The target was the chloroplastic ATP synthase epsilon chain from Cyanidium caldarium.

Target sequence: MALTVKVITPDRVVWKKTVEEIILPSSTGQLGILMNHAPLLTALDIGVMRARMVNTWVPLVLLGGFAQIDNNLVTIIVSDAEEVKAIDEEEANKLLAASLANMEKAQSNREKIESMQNLRRARARMQAILSLK

Starting minibinder: GEEEEDRVLIRLARAFKAGQGDEMYRLAGELPDPERAARIQARITDFLAVYNKEQEAEEEAEEEEQ

Predicted complex (target, then binder):
């Protein structure tokens, strides 16, 4: 018996798979879910979700949201999600460098918050790419 | 069925991205399983209470600094 995982964005159901384990970027840290996990509703940070298939781990970049776990159904609702195959590595490296530079220039509290979120997104994209190597 | 549930969940994600907490609450109530709908609605209410409080604190701190 396994987990049924759905990832929903404003555009569509991006991902629907049966998996053996999922690791979520919860607001309190990495959260591992196996079958028969107790019911849970948790906030998700910008980060990388990892889902274990039979002999492989599949990463998915999540841009913040929440997850509901109940009856071996994991429902993930996020602002956006990216599959690694859609991410150009060179473009991701350039975005990371730009995000770091913008962090140094941010002055207002709003600019600092936005710059940190952009940096977290850029780092998550790179982490997901590197996890497949 | 499941197709209808998915459509509700997509609308919920749209409301979340747009920061529309009242709409999120209403949409969660449209899920076909009433116990699940109630559990999600309760969590959305708690989330919104914390989120709105944090937004007000940020605005007050920014105004005081300027």
């Amino acid at each position: 018996m396994a987990l049924t995982v759905k990832v929903i964005t404003p555009d569509r159901v991006v991902w629907k798979k049966t998996v053996e384990e999922i690791i979520l970027p919860s607001s309190t840290g990495q959260l591992g879910i196996l079958m028969n996990h107790a019911p849970l509703l948790t906030a998700l940070d910008i980060g990388v979700m990892r889902a274990r298939m039979v002999n492989t781990w599949v990463p998915l970049v999540l841009l913040g949201g929440f997850a509901q776990i109940d009856n071996n159904l994991v429902t993930i609702i996020v602002s956006d999600a990216e599959e690694v195959k859609a991410i150009d590595e060179e473009e991701a490296n350039k975005l990371l460098a730009a995000s770091l530079a913008n962090m140094e220039k941010a002055q207002s509290n709003r600019e600092k918050i936005e710059s940190m979120q952009n940096l977290r997104r850029a780092r998550a994209r790179m982490q997901a790419i590197l996890s497949l190597k | 069925g499941e197709e209808e549930e998915d459509r509700v969940l997509i609308r919920l994600a749209r409301a979340f991205k747009a920061g529309q907490g009242d709409e999120m609450y209403r949409l969660a109530g449209e899920l076909p399983d009433p116990e699940r709908a109630a559990r999600i609605q309760a969590r959305i209410t708690d989330f919104l209470a914390v989120y709105n409080k944090e937004q007000e604190a940020e605005e007050e701190a920014e105004e005081e600094e300027q």

All structures and effects were computed, by comparing predicted interfaces, and none was measured.

The first candidate combined the binder mutations p.Asp6Trp and p.Arg39Thr. Asp6 had formed a salt bridge with target Lys6 and touched Val13, while Arg39 had paired with target Asp70. Per the model, the mutations probably impaired recognition severely. Trp6 lay against target Lys6, Ile8, Val13 and Lys16, but this apparently could not replace the lost salt bridges, including one from binder Glu2 to target Lys6.

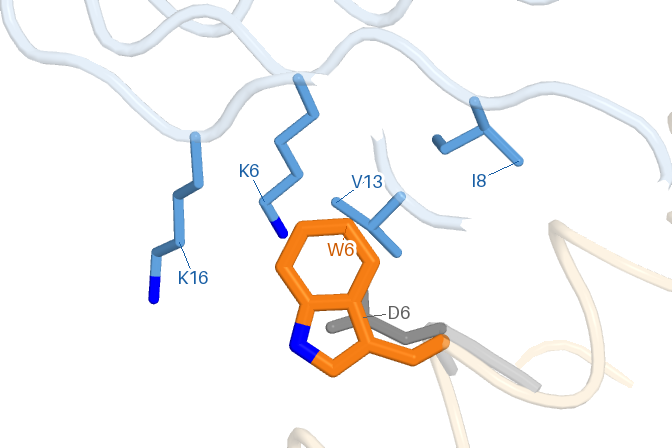
Binder p.Asp6Trp, with the old side chain gray, the new one orange, and target Lys6, Ile8, Val13 and Lys16 blue. These views use one predicted model apiece and draw its polar contacts as dashes; a bond that most other predictions lack is treated as absent in the text.

The mutation p.Ala13Asp replaced an alanine nestled against target Ile8, Thr9 and Pro10. As a result, much predicted affinity was lost. The binder could no longer be placed reliably, perhaps because this snug, largely nonpolar site could not accommodate a charged group.

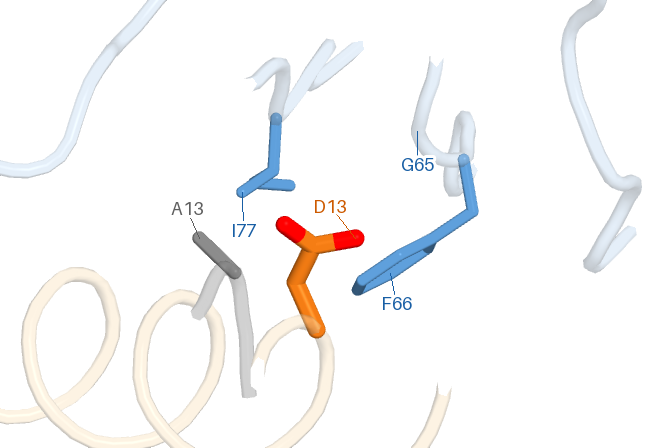
p.Ala13Asp, with the old binder laid onto the new pose, and target Gly65, Phe66 and Ile77.

In p.Ile40His, the original isoleucine had rested on target Gln68. The variant's modelled affinity seemed about the same as that of the running best, still the starting design. His40 kept that contact and reached target Leu41, suggesting a site tolerant of polar side chains.

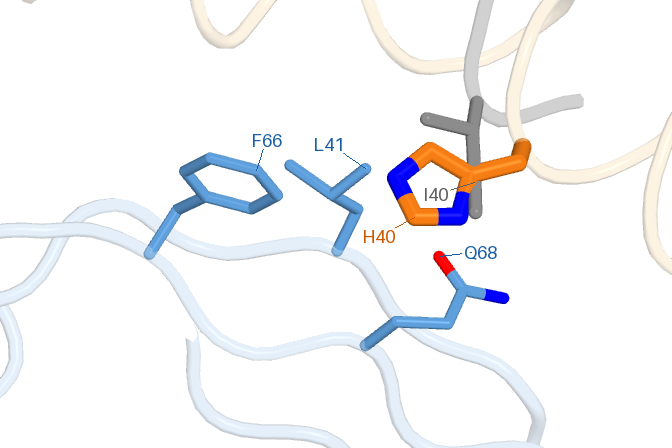
p.Ile40His with target Leu41, Phe66 and Gln68.

Next, p.Glu2Arg came with p.Arg43Val. Glu2 had paired with target Lys6 and Lys16, and Arg43 had leaned on target Leu41. According to the model, recognition probably suffered. Val43 touched target Leu41 and Phe66, while Arg2 brought positive charge beside both lysines. Repulsion was a plausible cause, though neither mutation was tested alone.

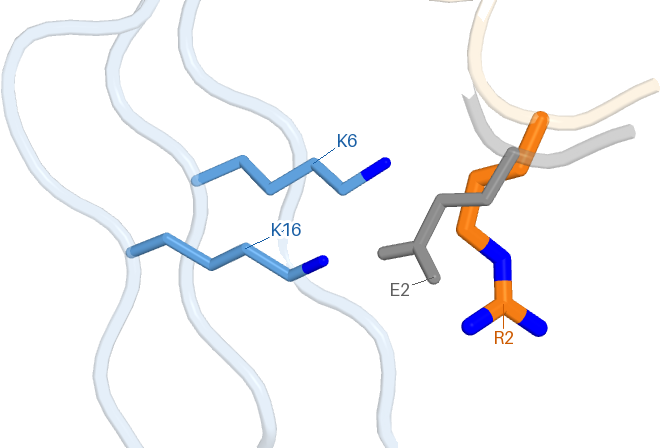
p.Glu2Arg with target Lys6 and Lys16.

The mutation p.Arg43Gly removed the side chain lying on target Leu41. A little predicted affinity was gained, and this candidate became the running best. Gly43 hardly reached the leucine, but binder Glu2 and Leu12 settled against target Lys6 and Phe66, respectively. A bulky, charged arginine may have suited this nonpolar patch poorly.

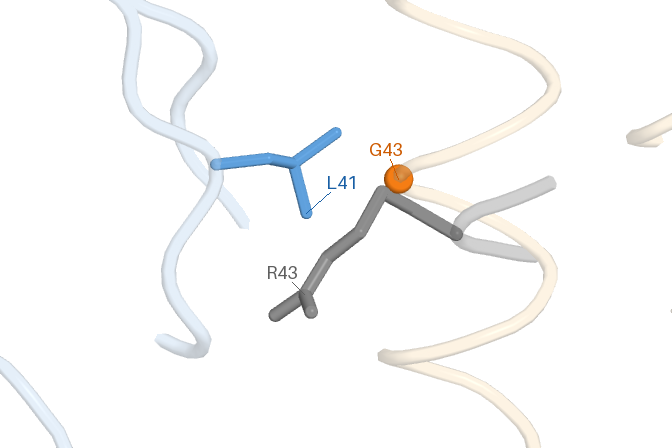
p.Arg43Gly with target Leu41.

Another candidate joined p.Phe16Tyr to p.Arg36Gln. Phe16 had covered target Gly64, Gly65 and Phe66, and Arg36 had hydrogen-bonded to target Gln68 and Thr75. Its computed affinity appeared level with that of the running best, which was retained. Tyr16 added a hydrogen bond to the target's Gly65 backbone while Gln36 kept only the bond to Gln68, so gain and loss may have cancelled.

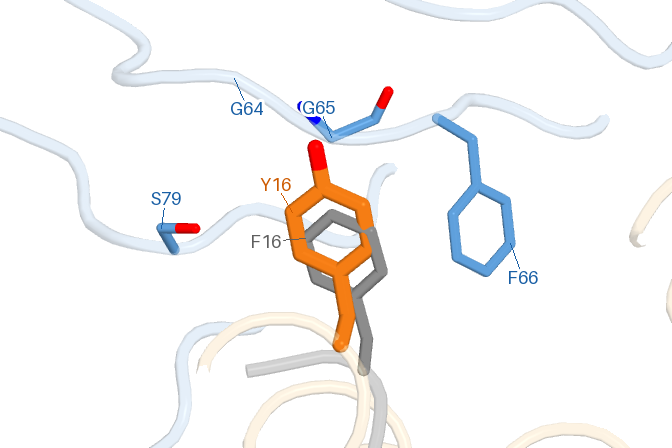
p.Phe16Tyr with target Gly64, Gly65, Phe66 and Ser79.

In the binder's third helix, p.Ile40Met and p.Ile44Leu replaced one isoleucine touching target Gln68 and another just grazing target Leu41. Per the model, they probably enhanced recognition greatly, and both entered the running best. Met40 stayed on Gln68, and Leu44 engaged target Leu41 and Phe66. The pair likely fitted this hydrophobic surface more closely.

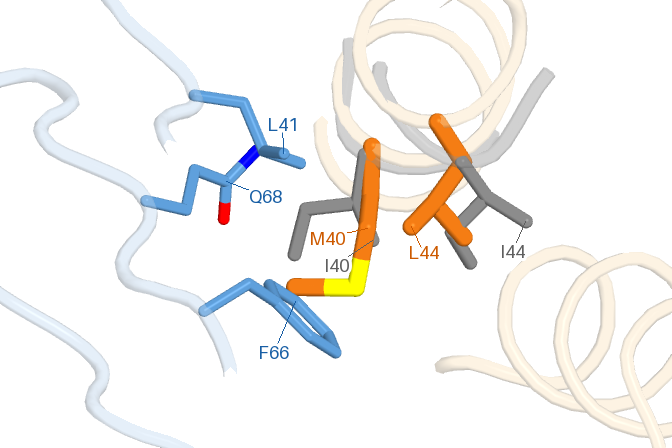
p.Ile40Met and p.Ile44Leu with target Leu41, Phe66 and Gln68.

The next mutations were p.Phe16Thr and p.Ala61Tyr. Phe16 had by now spanned target Gly64, Gly65, Val78 and Ser79, and Ala61 had touched target Asn109. With these changes, predicted affinity was lost. Thr16 reached only target Phe66, Tyr61 found no stable partner, and binder Glu62 parted from target Arg110. Either the missing ring at 16 or the added bulk at 61 could have been responsible.

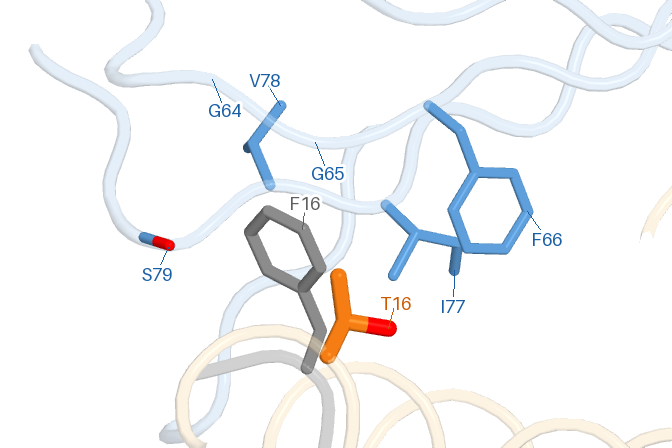
p.Phe16Thr with target Gly64 to Phe66 and Ile77 to Ser79.

In the first helix, p.Arg7Glu changed a residue without a lasting target contact, and p.Leu12Ile changed one resting on target Phe66. Seemingly, this variant's expected affinity matched that of the running best, and neither mutation was kept. Glu7 remained unengaged, while Ile12 added target Ile77 as binder Leu9 lost it, possibly an even trade.

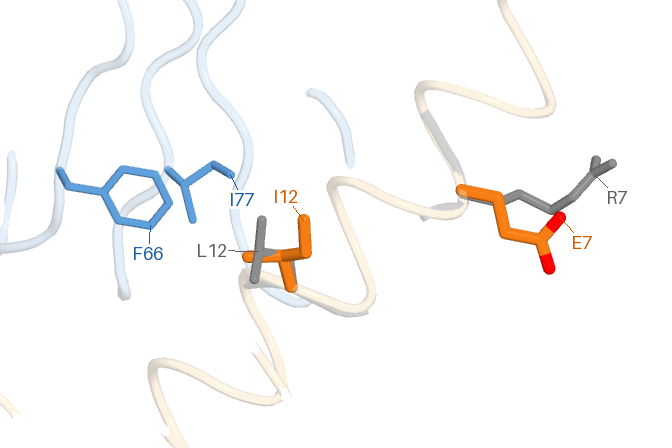
p.Leu12Ile and p.Arg7Glu with target Phe66 and Ile77.

The mutation p.Arg14Val accompanied the reversion p.Met40Ile. Arg14 had lain against target Pro10 and hydrogen-bonded to its backbone, and Met40 had touched target Gln68. The model indicated that recognition probably stayed intact, and the running best stood. Both new residues preserved the packing, so the lost hydrogen bond and the methionine appeared dispensable.

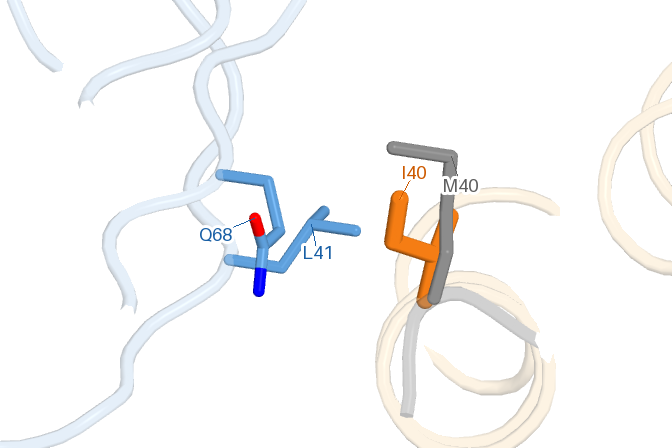
p.Met40Ile with target Leu41 and Gln68.

Together, p.Glu2Gln and p.Glu5Gln neutralized glutamates that had formed salt bridges with target Lys6 and, for Glu2, also Lys16. Predicted affinity was essentially neither gained nor lost, and the pair was not carried forward. Gln2 hydrogen-bonded to Lys6, which Gln5 scarcely reached. These charges seemed optional, at least with binder Asp6 present.

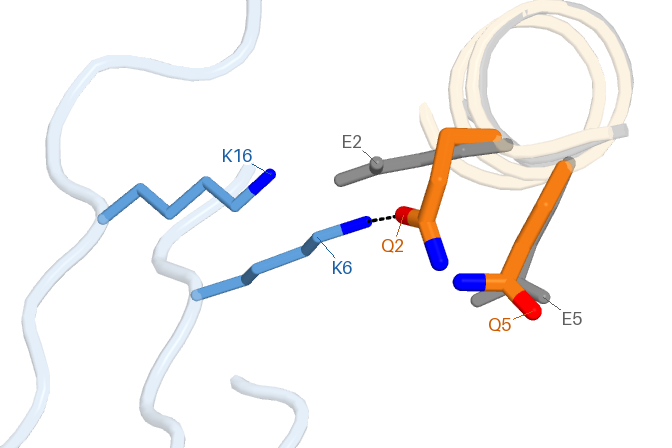
p.Glu2Gln and p.Glu5Gln with target Lys6 and Lys16.

One candidate combined p.Phe16Tyr, p.Arg36Trp and p.Glu65Asp. On the target, Phe16 had covered Gly64, Gly65, Val78 and Ser79, Arg36 had bonded to Gln68 and Thr75, and Glu65 had contacted Ser108 and Arg110. Its modelled affinity seemed slightly higher, making it the running best. Tyr16 hydrogen-bonded to the target's Gly65 backbone, Trp36 bonded to target Gln68 while lying on Leu73, and Asp65 still touched target Arg110. Rings that both pack and donate a hydrogen bond may have helped, but no single mutation could be credited.

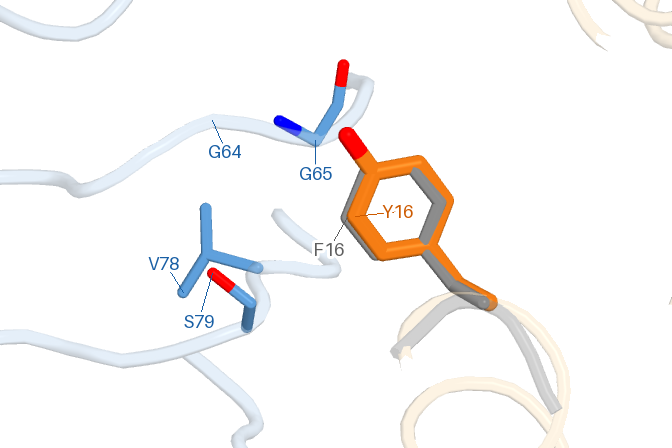
p.Phe16Tyr with target Gly64, Gly65, Val78 and Ser79.

Then came p.Glu5Leu and p.Leu9Thr. Glu5 had only brushed target Lys6, whereas Leu9 had sat on target Ile8, Thr75 and Ile77. Per the model, the pair probably left recognition intact, and it was not adopted. Leu5 remained peripheral, and Thr9 retained contact with both isoleucines, which was perhaps enough.

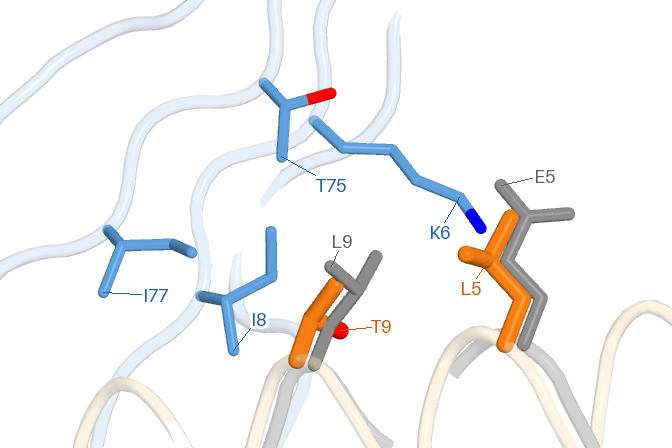
p.Leu9Thr and p.Glu5Leu with target Lys6, Ile8, Thr75 and Ile77.

The mutations p.Leu9Trp, p.Tyr16Ser and p.Trp36Leu replaced that same leucine, the tyrosine over target Gly64, Gly65 and Ser79, and the tryptophan at target Gln68 and Leu73. As a result, a great deal of predicted affinity was lost. Trp9 kept the leucine's partners, but Ser16 and Leu36 made little contact and neither hydrogen bond survived. Removing the two rings was a likely cause, although crowding by Trp9 could not be excluded.

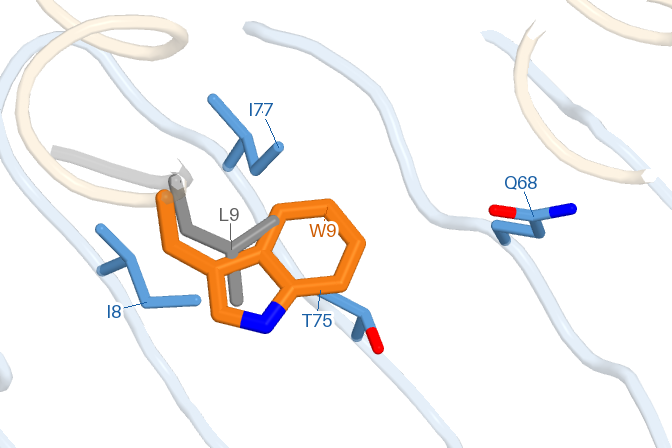
p.Leu9Trp with target Ile8, Gln68, Thr75 and Ile77.

The mutation p.Gly19Asn altered a binder loop residue with no persistent target contact. The variant's computed affinity appeared lower than that of the running best. Asn19 was equally unengaged, and the contacts did not explain the drop. The loop may have needed a backbone conformation that glycine adopts more easily.

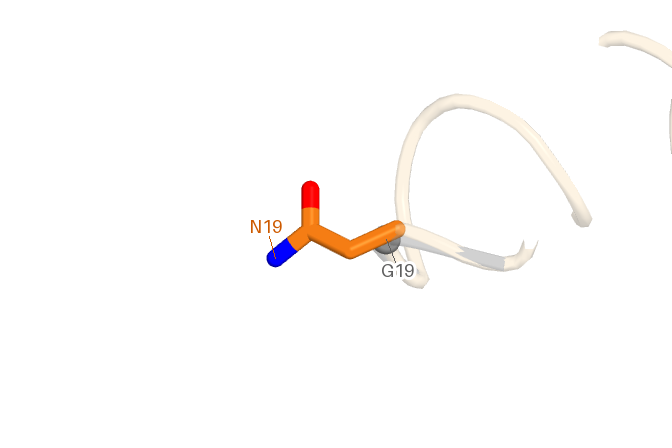
p.Gly19Asn, with no target residue close enough to be drawn.

The best candidate overall carried p.Phe16Tyr, p.Arg36Trp, p.Ile40Met, p.Arg43Gly, p.Ile44Leu and p.Glu65Asp. Its interface was confidently predicted, and it ranked far above the starting design.

Final sequence: GEEEEDRVLIRLARAYKAGQGDEMYRLAGELPDPEWAARMQAGLTDFLAVYNKEQEAEEEAEEEDQ

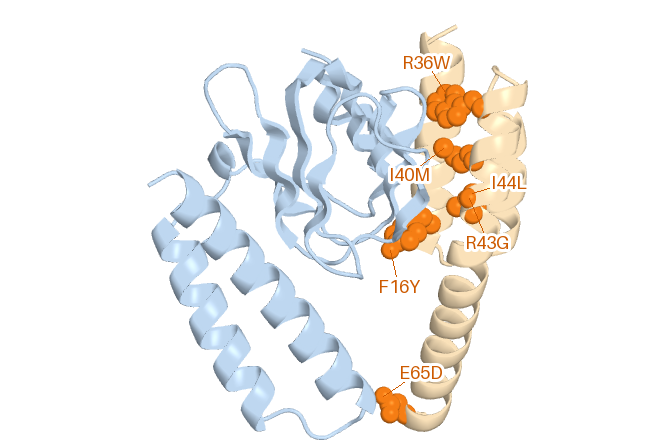
The final complex, with the target pale blue, the binder pale orange and side chains differing from the start as orange spheres.

The predictions favored a binder that covered the target's nonpolar strand surface with two helices. In the first helix, Leu9, Ile10, Leu12 and a small Ala13 lay over target Ile8, Pro10, Phe66 and Ile77, with phenylalanine or tyrosine at 16 over target Gly64 and Gly65. In the third, the favored combination placed Leu44 and Phe47 on target Leu41 and Phe66, glycine at 43, and tryptophan at 36 beside target Gln68 and Leu73. At the rim, binder Asp6 and Arg39 complemented target Lys6 and Asp70, and position 2 could be acidic or neutral. Binder positions 5, 7, 12, 14 and 40 tolerated the alternatives tried.

The predictions disfavored aspartate at binder position 13 and asparagine in place of Gly19. On evidence from combined mutations only, they also argued against a small polar residue at 16, a positive charge at 2, and giving up the salt bridges at 6 and 39.